# Side-chain changes in an antibody Fv against a Duncaniella WYL domain-containing protein

The surface covered by this antibody Fv comprised one helix and the neighbouring strands of a WYL domain-containing protein from Duncaniella. All structures, and every gain, loss or tie described here, were estimated by computation rather than measured.

Target sequence: MGVTRQIGDKPRHVVIDIDSTQAPYIESKPFHRSQKVEQRFDDGSIRISLKVVINNELVRLILGYGGHAEVIAPPELRVKVAESVIKAADRYRE

Starting Fv: VH: QVQLVQSGAEVKKPGSSVKVSCKASGGSFSSLPISWVRQAPGQGLEWMGRIDTGFGRTNYAQKFQGRVTITADKSTSTAYMELSSLRSEDTAVYYCARPESYDSELYGALDYWGQGTLVTVSS VL: DIQMTQSPSSVSASVGDRVTITCRASQGIYKSLAWYQQTPGKAPKLLIYAADKLQSGVPSRFSGSGSGTDFTLTISSLQPEDFATYYCQQSGLYPFTFGPGTKVDIK

Predicted structure:
Amino acid sequence: MGVTRQIGDKPRHVVIDIDSTQAPYIESKPFHRSQKVEQRFDDGSIRISLKVVINNELVRLILGYGGHAEVIAPPELRVKVAESVIKAADRYRE
Amino acid sequence: QVQLVQSGAEVKKPGSSVKVSCKASGGSFSSLPISWVRQAPGQGLEWMGRIDTGFGRTNYAQKFQGRVTITADKSTSTAYMELSSLRSEDTAVYYCARPESYDSELYGALDYWGQGTLVTVSS
Amino acid sequence: DIQMTQSPSSVSASVGDRVTITCRASQGIYKSLAWYQQTPGKAPKLLIYAADKLQSGVPSRFSGSGSGTDFTLTISSLQPEDFATYYCQQSGLYPFTFGPGTKVDIK
């Protein structure tokens, strides 16, 4: 088990938007047993919620979906994912 | 150097609708969202909603849900805000605004603002 | 919805004064807070984003601080062009919301 950095030690309400290409897969194999579909949009995308501890494993999981997933809440997780995306993008800028 | 140019002032009767345009130039229209903010005379700023111009996804403030429609036309680099069932308290200057960069967008900041469109609702 | 408050609602100050404006969110927004300046008849201008990041082209006499629910905008030495209304805006959760504004007037 590697070092895990957490924003806190209790489960948080996490909200993520998933685009239409990944939504069917996320619905058939949820991120976590607490996953709920909160809203379905006309373009085929979905908004899901989770009750999970925010840690580096969660961040890596979300980053693995690239531009197919967007953290909506909480603000701490959204910013943590965004910082990782910015760093990655900067590595590839000419 | 993004510029946002809005349509001209309008005078409307109660119960009617208004559609304000916001034409963007000098940057990629589809990469960053456009938000709408209004300001009644002598009052503060009020966020109405936004559209992600690439995917067309909208987010509206609850107060305007059901009365506001925000759309975008990528071919003309123009966003629109339509407000229906107008009342006198909808008299305001309506602004479109957008972030400059991914950094400011991720923090929800609005770098570029249109000049504002005065909508007056009177009988 | 996240309610935003600002204090004071107005302040009278002289050129050279230090002015401090506070903004409070009804629930935690981490650092997802922006500050805007607005002069009469003009669109708002972004000063600070991410609570403490100075926007390009904004004078260094402007600074922001805070995290969570309590935020501060400071003007270290007020200039004639700084007489305006200042708004905070949260973007931690939809819908985004503005504070009611703080008017900085000439004494």
């Amino acid at each position: 088990m590697g070092v895990t950095r957490q924003i806190g030690d209790k489960p948080r309400h996490v909200v993520i938007d998933i685009d239409s290409t990944q939504a069917p897969y996320i619905e058939s194999k949820p991120f976590h047993r607490s996953q709920k579909v909160e809203q379905r949009f006309d373009d085929g995308s979905i908004r899901i919620s989770l009750k999970v501890v925010i840690n580096n494993e969660l961040v890596r999981l979300i980053l693995g979906y690239g531009g197919h997933a967007e953290v909506i809440a909480p603000p701490e997780l959204r910013v943590k994912v965004a910082e990782s995306v910015i760093k990655a993008a900067d590595r590839y800028r000419e | 150097q993004v510029q946002l140019v809005q349509s001209g002032a309008e005078v409307k009767k109660p119960g009617s609708s208004v559609k304000v345009s916001c034409k963007a130039s000098g940057g990629s229209f589809s990469s960053l969202p456009i938000s709408w903010v209004r300001q009644a005379p002598g009052q503060g700023l009020e966020w109405m909603g936004r559209i992600d111009t690439g995917f067309g996804r909208t987010n509206y403030a609850q107060k305007f849900q059901g009365r506001v429609t925000i759309t975008a036309d990528k071919s003309t680099s123009t966003a629109y805000m339509e407000l229906s069932s107008l009342r006198s308290e909808d008299t305001a200057v309506y602004y479109c605004a957008r972030p400059e960069s991914y950094d400011s967008e991720l923090y929800g900041a609005l770098d570029y603002w249109g000049q504002g469109t005065l909508v007056t609702v009177s009988s | 919805d996240i309610q935003m408050t600002q204090s004071p609602s107005s302040v009278s100050a002289s050129v050279g004064d230090r002015v401090t404006i506070t903004c409070r969110a009804s629930q935690g927004i981490y650092k997802s807070l922006a500050w805007y300046q607005q002069t009469p008849g003009k669109a708002p201008k972004l000063l600070i984003y991410a609570a403490d990041k100075l926007q390009s082209g904004v004078p260094s006499r402007f600074s922001g601080s805070g995290s969570g629910t309590d935020f501060t905008l400071t003007i270290s030495s007020l200039q004639p062009e700084d007489f305006a209304t200042y708004y905070c805006q949260q973007s931690g959760l939809y819908p985004f919301t503005f504070g009611p504004g703080t008017k900085v007037d000439i004494k």

Numbering was sequential along each chain. Binder residues carry the prefix VH or VL, and unprefixed residues belong to the target. Initially, VL Y30, VH L106 and VH Y107 lay along the helix between P75 and I86, while VH R57 reached the strands. Each mutant was made from the best design so far, termed the parent.

## VL Y30→M and VL Y94→S

With VL Y30→M in CDR-L1 and VL Y94→S in CDR-L3, the mutant ranked worse than the starting design. VL Y30 had rested against P75, E76 and V79, whereas VL Y94 had no consistent partner. The mutant could not be placed reliably, so its contacts were unknown.

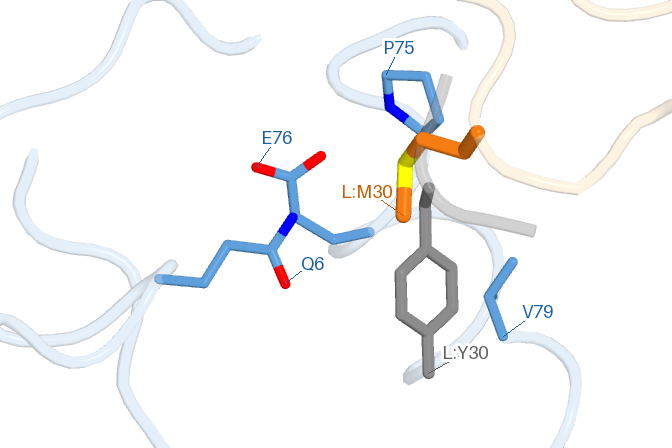
VL Y30→M beside Q6, P75, E76 and V79, with the old side chain gray, the new one orange and target residues blue. These views use one predicted model apiece and draw its polar contacts as dashes; a bond that most other predictions lack is treated as absent in the text.

## VH E105→G and VL Y94→F

VH E105→G in CDR-H3 and VL Y94→F gave a better predicted binder, which became the parent. Neither residue at VH 105 engaged the target steadily. VL F94, lacking the tyrosine hydroxyl, grazed I72 and R78, and VH L106 gained contact with E83. Glycine may have let the loop settle differently, but neither change was isolated.

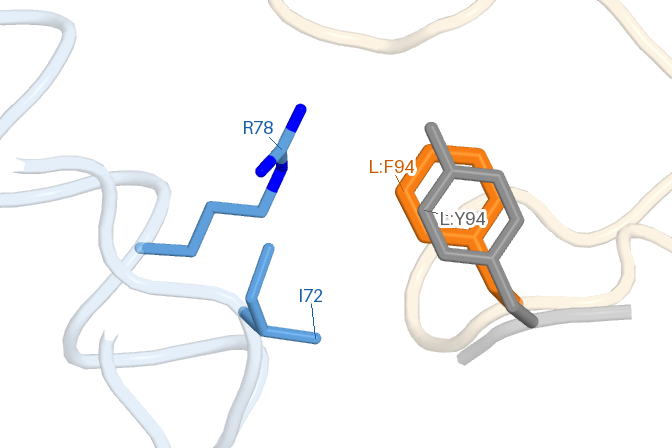
VL Y94→F with target I72 and R78.

## VH F55→Y and VL I29→V

The mutant carrying VH F55→Y in CDR-H2 and VL I29→V in CDR-L1 scored above the parent and replaced it. The tyrosine brushed G67, where phenylalanine had made no lasting contact, and the valine skimmed P75 as isoleucine had. Such marginal contacts did not explain the gain.

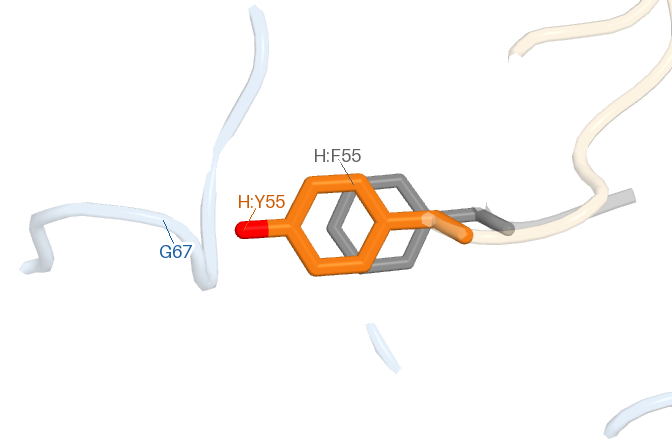
VH F55→Y with target G67.

## VL Y30→V

VL Y30→V alone was predicted to bind more weakly and was not kept. Valine still met P75, E76 and V79, but VH Y102 lost I86 and VH Y107 lost V79. New hydrogen bonds (VH Y55 to the G67 backbone, VH N59 to R47) and a salt bridge from VL K31 to E83 apparently did not offset the lost packing in this parent.

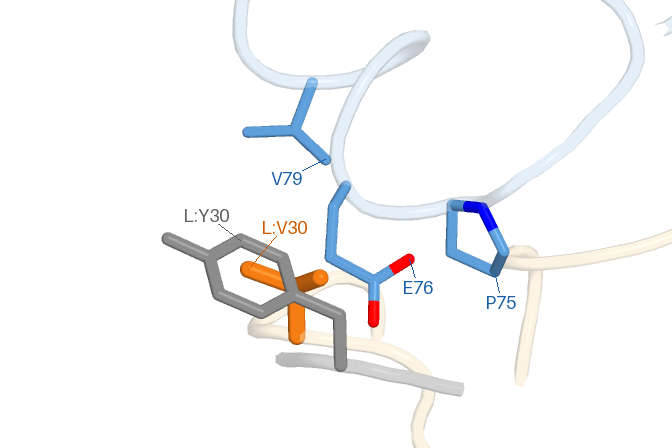
VL Y30→V with target P75, E76 and V79.

## VH R50→Y and VL V29→Y

Combining VH R50→Y in CDR-H2 with VL V29→Y produced a far poorer predicted binder. The first change removed a positive charge near the like-charged R78, and the second enlarged a residue at the edge of P75. No dependable binding position emerged, so any relief of repulsion was apparently outweighed, perhaps by poor accommodation of either ring.

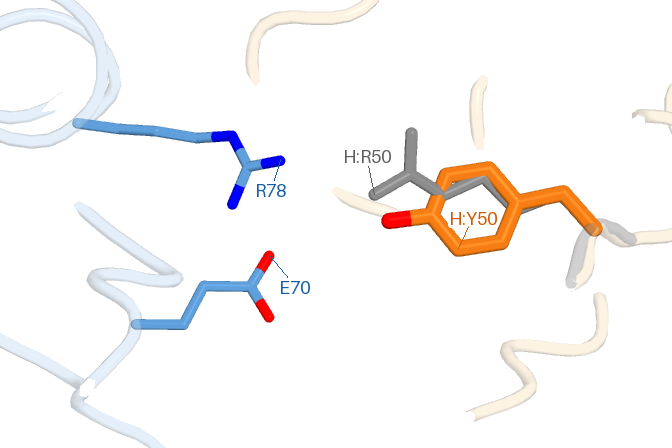
VH R50→Y, overlaid on the parent's pose, with target E70 and R78.

## VL L93→V

VL L93→V in CDR-L3 scored below the parent. Leucine had spanned A73 and P75, whereas the shorter valine reached only P75. The lost nonpolar contact probably mattered more than a hydrogen bond gained between VH Y55 and the G67 backbone.

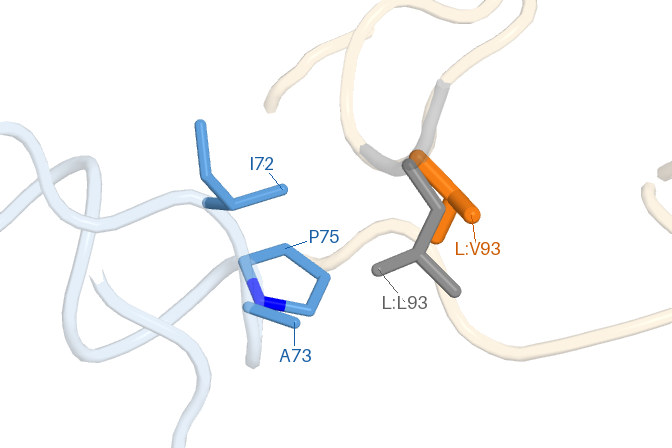
VL L93→V with target I72, A73 and P75.

## VH R57→Y, VL G28→Y, VL Y30→R and VL F94→Y

Together, VH R57→Y, VL G28→Y, VL Y30→R and VL F94→Y ranked far worse. VH R57 in CDR-H2 had formed a hydrogen bond to S45 and a salt bridge with D17, the latter impossible for tyrosine. The VL changes added bulk near P75, placed a charge where a ring had covered P75, E76 and V79, and restored a hydroxyl near I72. The mutant's orientation was uncertain, and no single change could be blamed.

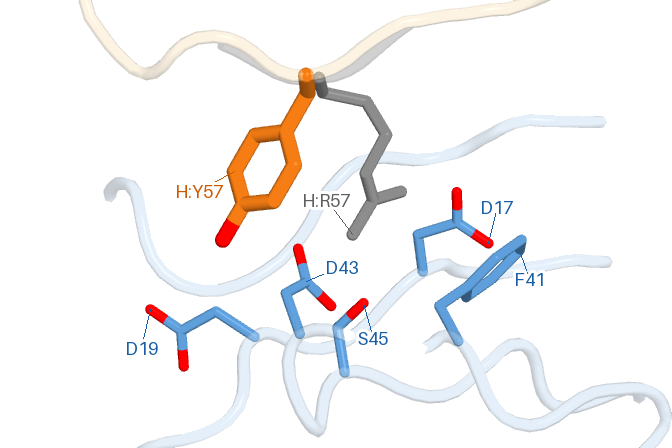
VH R57→Y, overlaid on the parent's pose, with target D17, D19, F41, D43 and S45.

## VH L106→I

The CDR-H3 mutant VH L106→I was predicted to bind more tightly and was carried forward. In the parent, leucine contacted V79 and I86; isoleucine kept both and also lay against A82 and E83. Because the two side chains are isomers, the gain suggested that branching nearer the backbone fitted this face of the helix better.

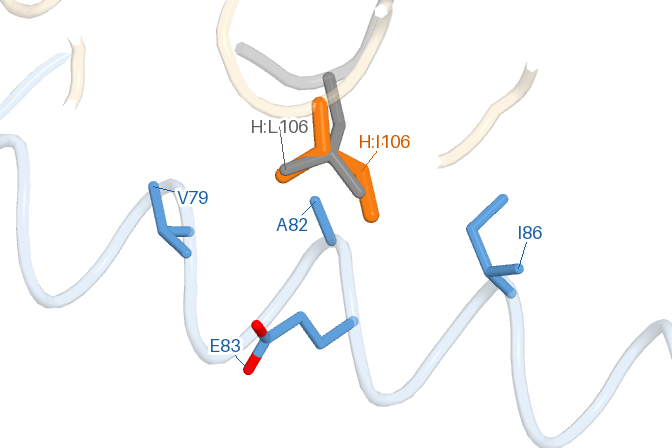
VH L106→I with target V79, A82, E83 and I86.

## VH Y102→A and VL L93→E

VH Y102→A in CDR-H3, paired with VL L93→E, scored far below the parent. Alanine still reached I86, but glutamate gave up the leucine's contacts with A73 and P75, although VL F94 settled against I72. A carboxylate probably suited that nonpolar patch poorly, and removing the aromatic ring may have added to the loss.

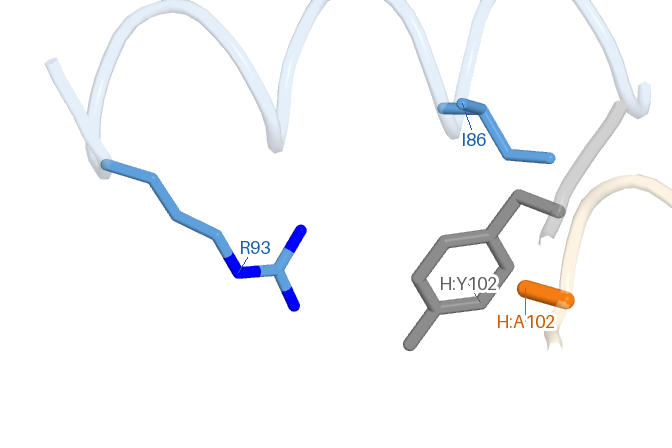
VH Y102→A with target I86 and R93.

## VH G54→S and VL Y30→V

With VH G54→S in CDR-H2 and VL Y30→V, the mutant ranked about level with the parent, which was retained. VH 54 stayed unengaged, and VL V30 kept P75 and E76 but not V79. VH I106 and VH Y107 also left V79, while E83 gained contact with VH Y107 and a salt bridge with VL K31. These shifts may have roughly cancelled.

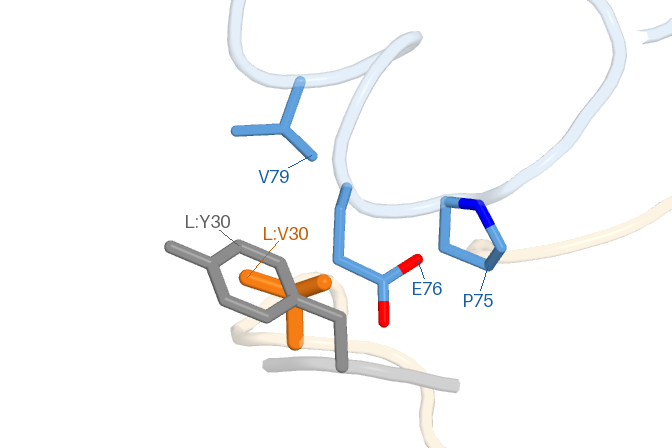
VL Y30→V beside target P75, E76 and V79.

## VH I106→Y

VH I106→Y made the Fv a far poorer predicted binder. Tyrosine retained A82 and I86 but lost V79 and E83. Its long, flat side chain probably could not follow the helix surface as closely as the compact isoleucine.

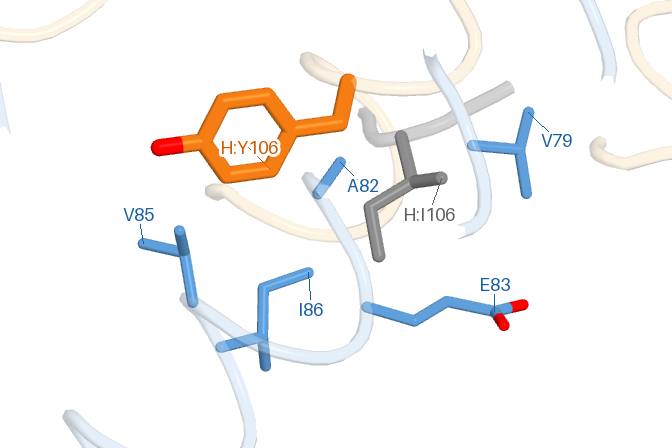
VH I106→Y with target V79, A82, E83, V85 and I86.

## VH Y55→K and VL L93→I

The pair VH Y55→K and VL L93→I ranked worse. Neither tyrosine nor lysine at VH 55 had a stable partner here. VL I93 held P75 but missed A73, and VH I106 lost V79. The resemblance to VL L93→V suggested that early branching was unhelpful at this position, although the lysine could have contributed.

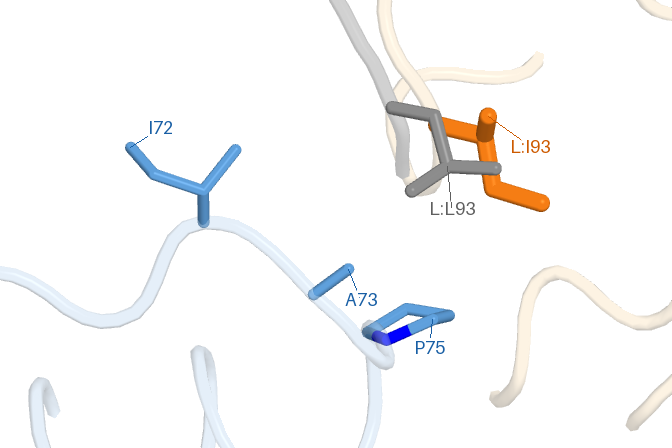
VL L93→I with target I72, A73 and P75.

## VH G54→S, VH Y102→W, VL Y30→V and VL D52→S

The mutant combining VH G54→S, VH Y102→W, VL Y30→V and the CDR-L2 change VL D52→S ranked better and became the parent. Neither serine engaged the target, VL V30 covered P75, E76 and V79, and tryptophan met I86 more lightly than tyrosine had. VH D103 gained a salt bridge with R93, at the price of approaching the like-charged D90. VH Y107 shifted from V79 to E83, and VH I106 lost V79.

VH G54→S with VL Y30→V had been neutral in the same parent, so the gain seemed to depend on VH Y102→W, VL D52→S or both, possibly through repositioning of CDR-H3.

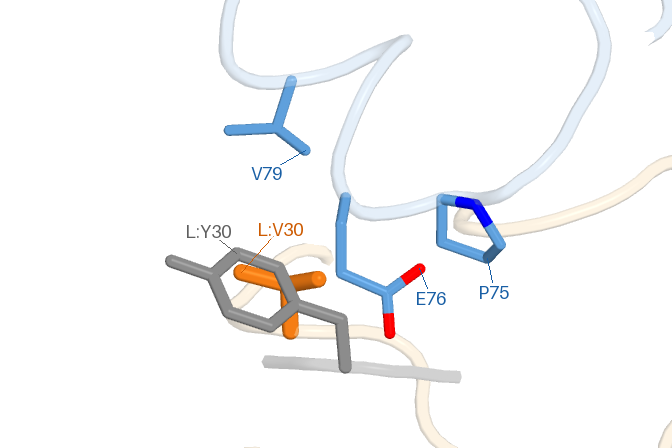
VL Y30→V shown with target P75, E76 and V79.

## VH R57→H and VL G92→D

With VH R57→H and the CDR-L3 change VL G92→D, the Fv was predicted to bind far more weakly. Arginine had engaged D17, F41 and S45, and glycine had sat at the margin of I72, P75 and R78. Histidine is shorter and mostly uncharged, while aspartate adds bulk and charge. Either might have disrupted the interface, but the modelled complex was too uncertain to tell.

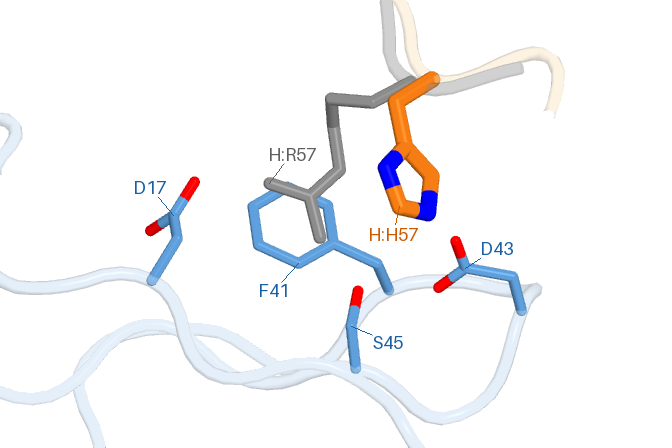
VH R57→H, overlaid on the parent's pose, with target D17, F41, D43 and S45.

## VH I106→V and VL G92→L

VH I106→V with VL G92→L scored far below the parent and yielded no reliable arrangement on the target. Valine shortened a side chain that had covered A82, E83 and I86. Leucine may have crowded the space beside P75 and R78, although the two effects were not separated.

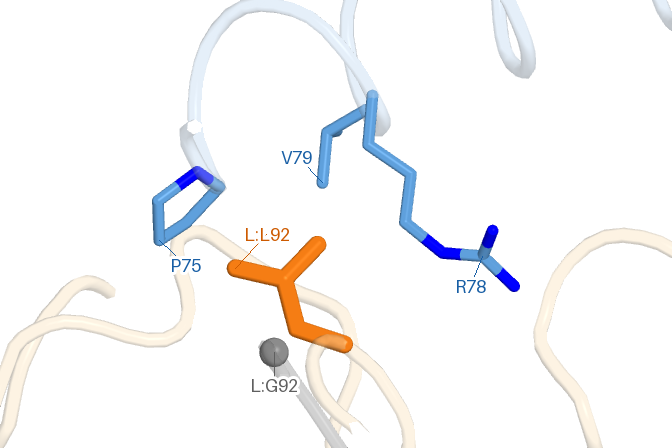
VL G92→L with target P75, R78 and V79.

## VH Y55→L, VH I106→L, VH Y107→R and VL S32→T

Introducing VH Y55→L, VH I106→L, VH Y107→R and VL S32→T gave a far poorer predicted binder. VH L106 kept only I86, and VH R107 merely grazed that residue, forfeiting the tyrosine's packing and hydrogen bond with E83. The salt bridge from VL K31 to E83 also disappeared. VH 55 lost a faint contact with D43, while VL 32 in CDR-L1 still skimmed V79. Collective withdrawal from E83 was a plausible cause.

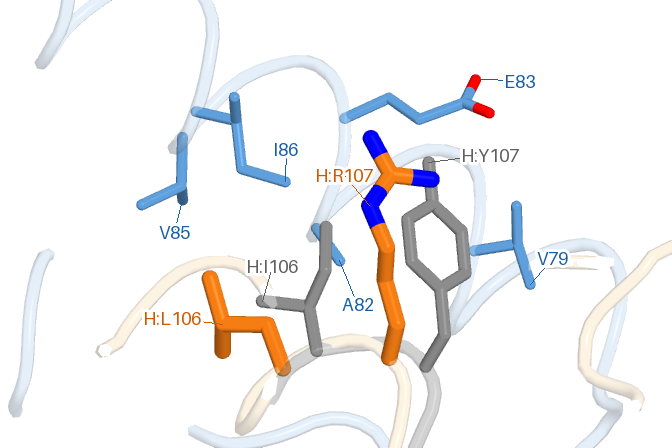
VH I106→L and VH Y107→R with target V79, A82, E83, V85 and I86.

## The resulting Fv and the target's preferences

The best design ranked far better than the start and had a confidently predicted interface. It carried VH G54→S, VH F55→Y, VH Y102→W, VH E105→G and VH L106→I, together with VL I29→V, VL Y30→V, VL D52→S and VL Y94→F.

Final Fv: VH: QVQLVQSGAEVKKPGSSVKVSCKASGGSFSSLPISWVRQAPGQGLEWMGRIDTSYGRTNYAQKFQGRVTITADKSTSTAYMELSSLRSEDTAVYYCARPESWDSGIYGALDYWGQGTLVTVSS VL: DIQMTQSPSSVSASVGDRVTITCRASQGVVKSLAWYQQTPGKAPKLLIYAASKLQSGVPSRFSGSGSGTDFTLTISSLQPEDFATYYCQQSGLFPFTFGPGTKVDIK

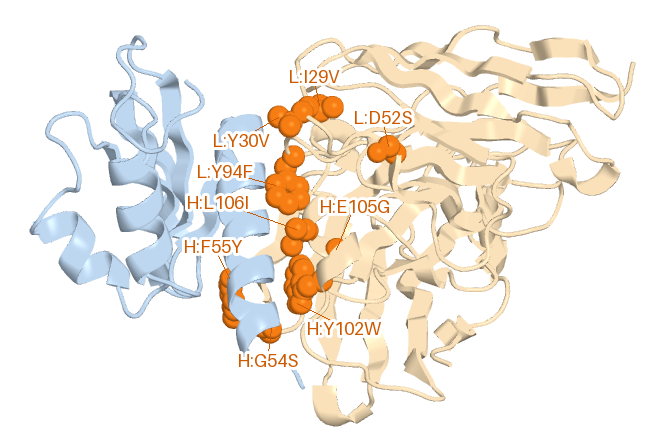
The final complex, with the target pale blue, the binder pale orange and side chains differing from the start as orange spheres.

The predictions favored closely fitted nonpolar side chains along the helix and the adjoining strand: isoleucine at VH 106 against A82, E83 and I86, and leucine at VL 93 across A73 and P75. Single changes supported both choices. At VL 30, tyrosine or valine could cover P75, E76 and V79, but valine was unfavorable alone and was kept only alongside other changes.

Around this core, the favored design paired VH R57 with D17 and S45, VH D103 with R93, and both VH Y107 and VL K31 with E83. The predictions disfavored tyrosine at VH 106 and valine at VL 93. On the weaker evidence of combined changes, they also argued against isoleucine or glutamate at VL 93, a side chain at VL G92, and replacement of VH R50, VH R57 or VH Y107.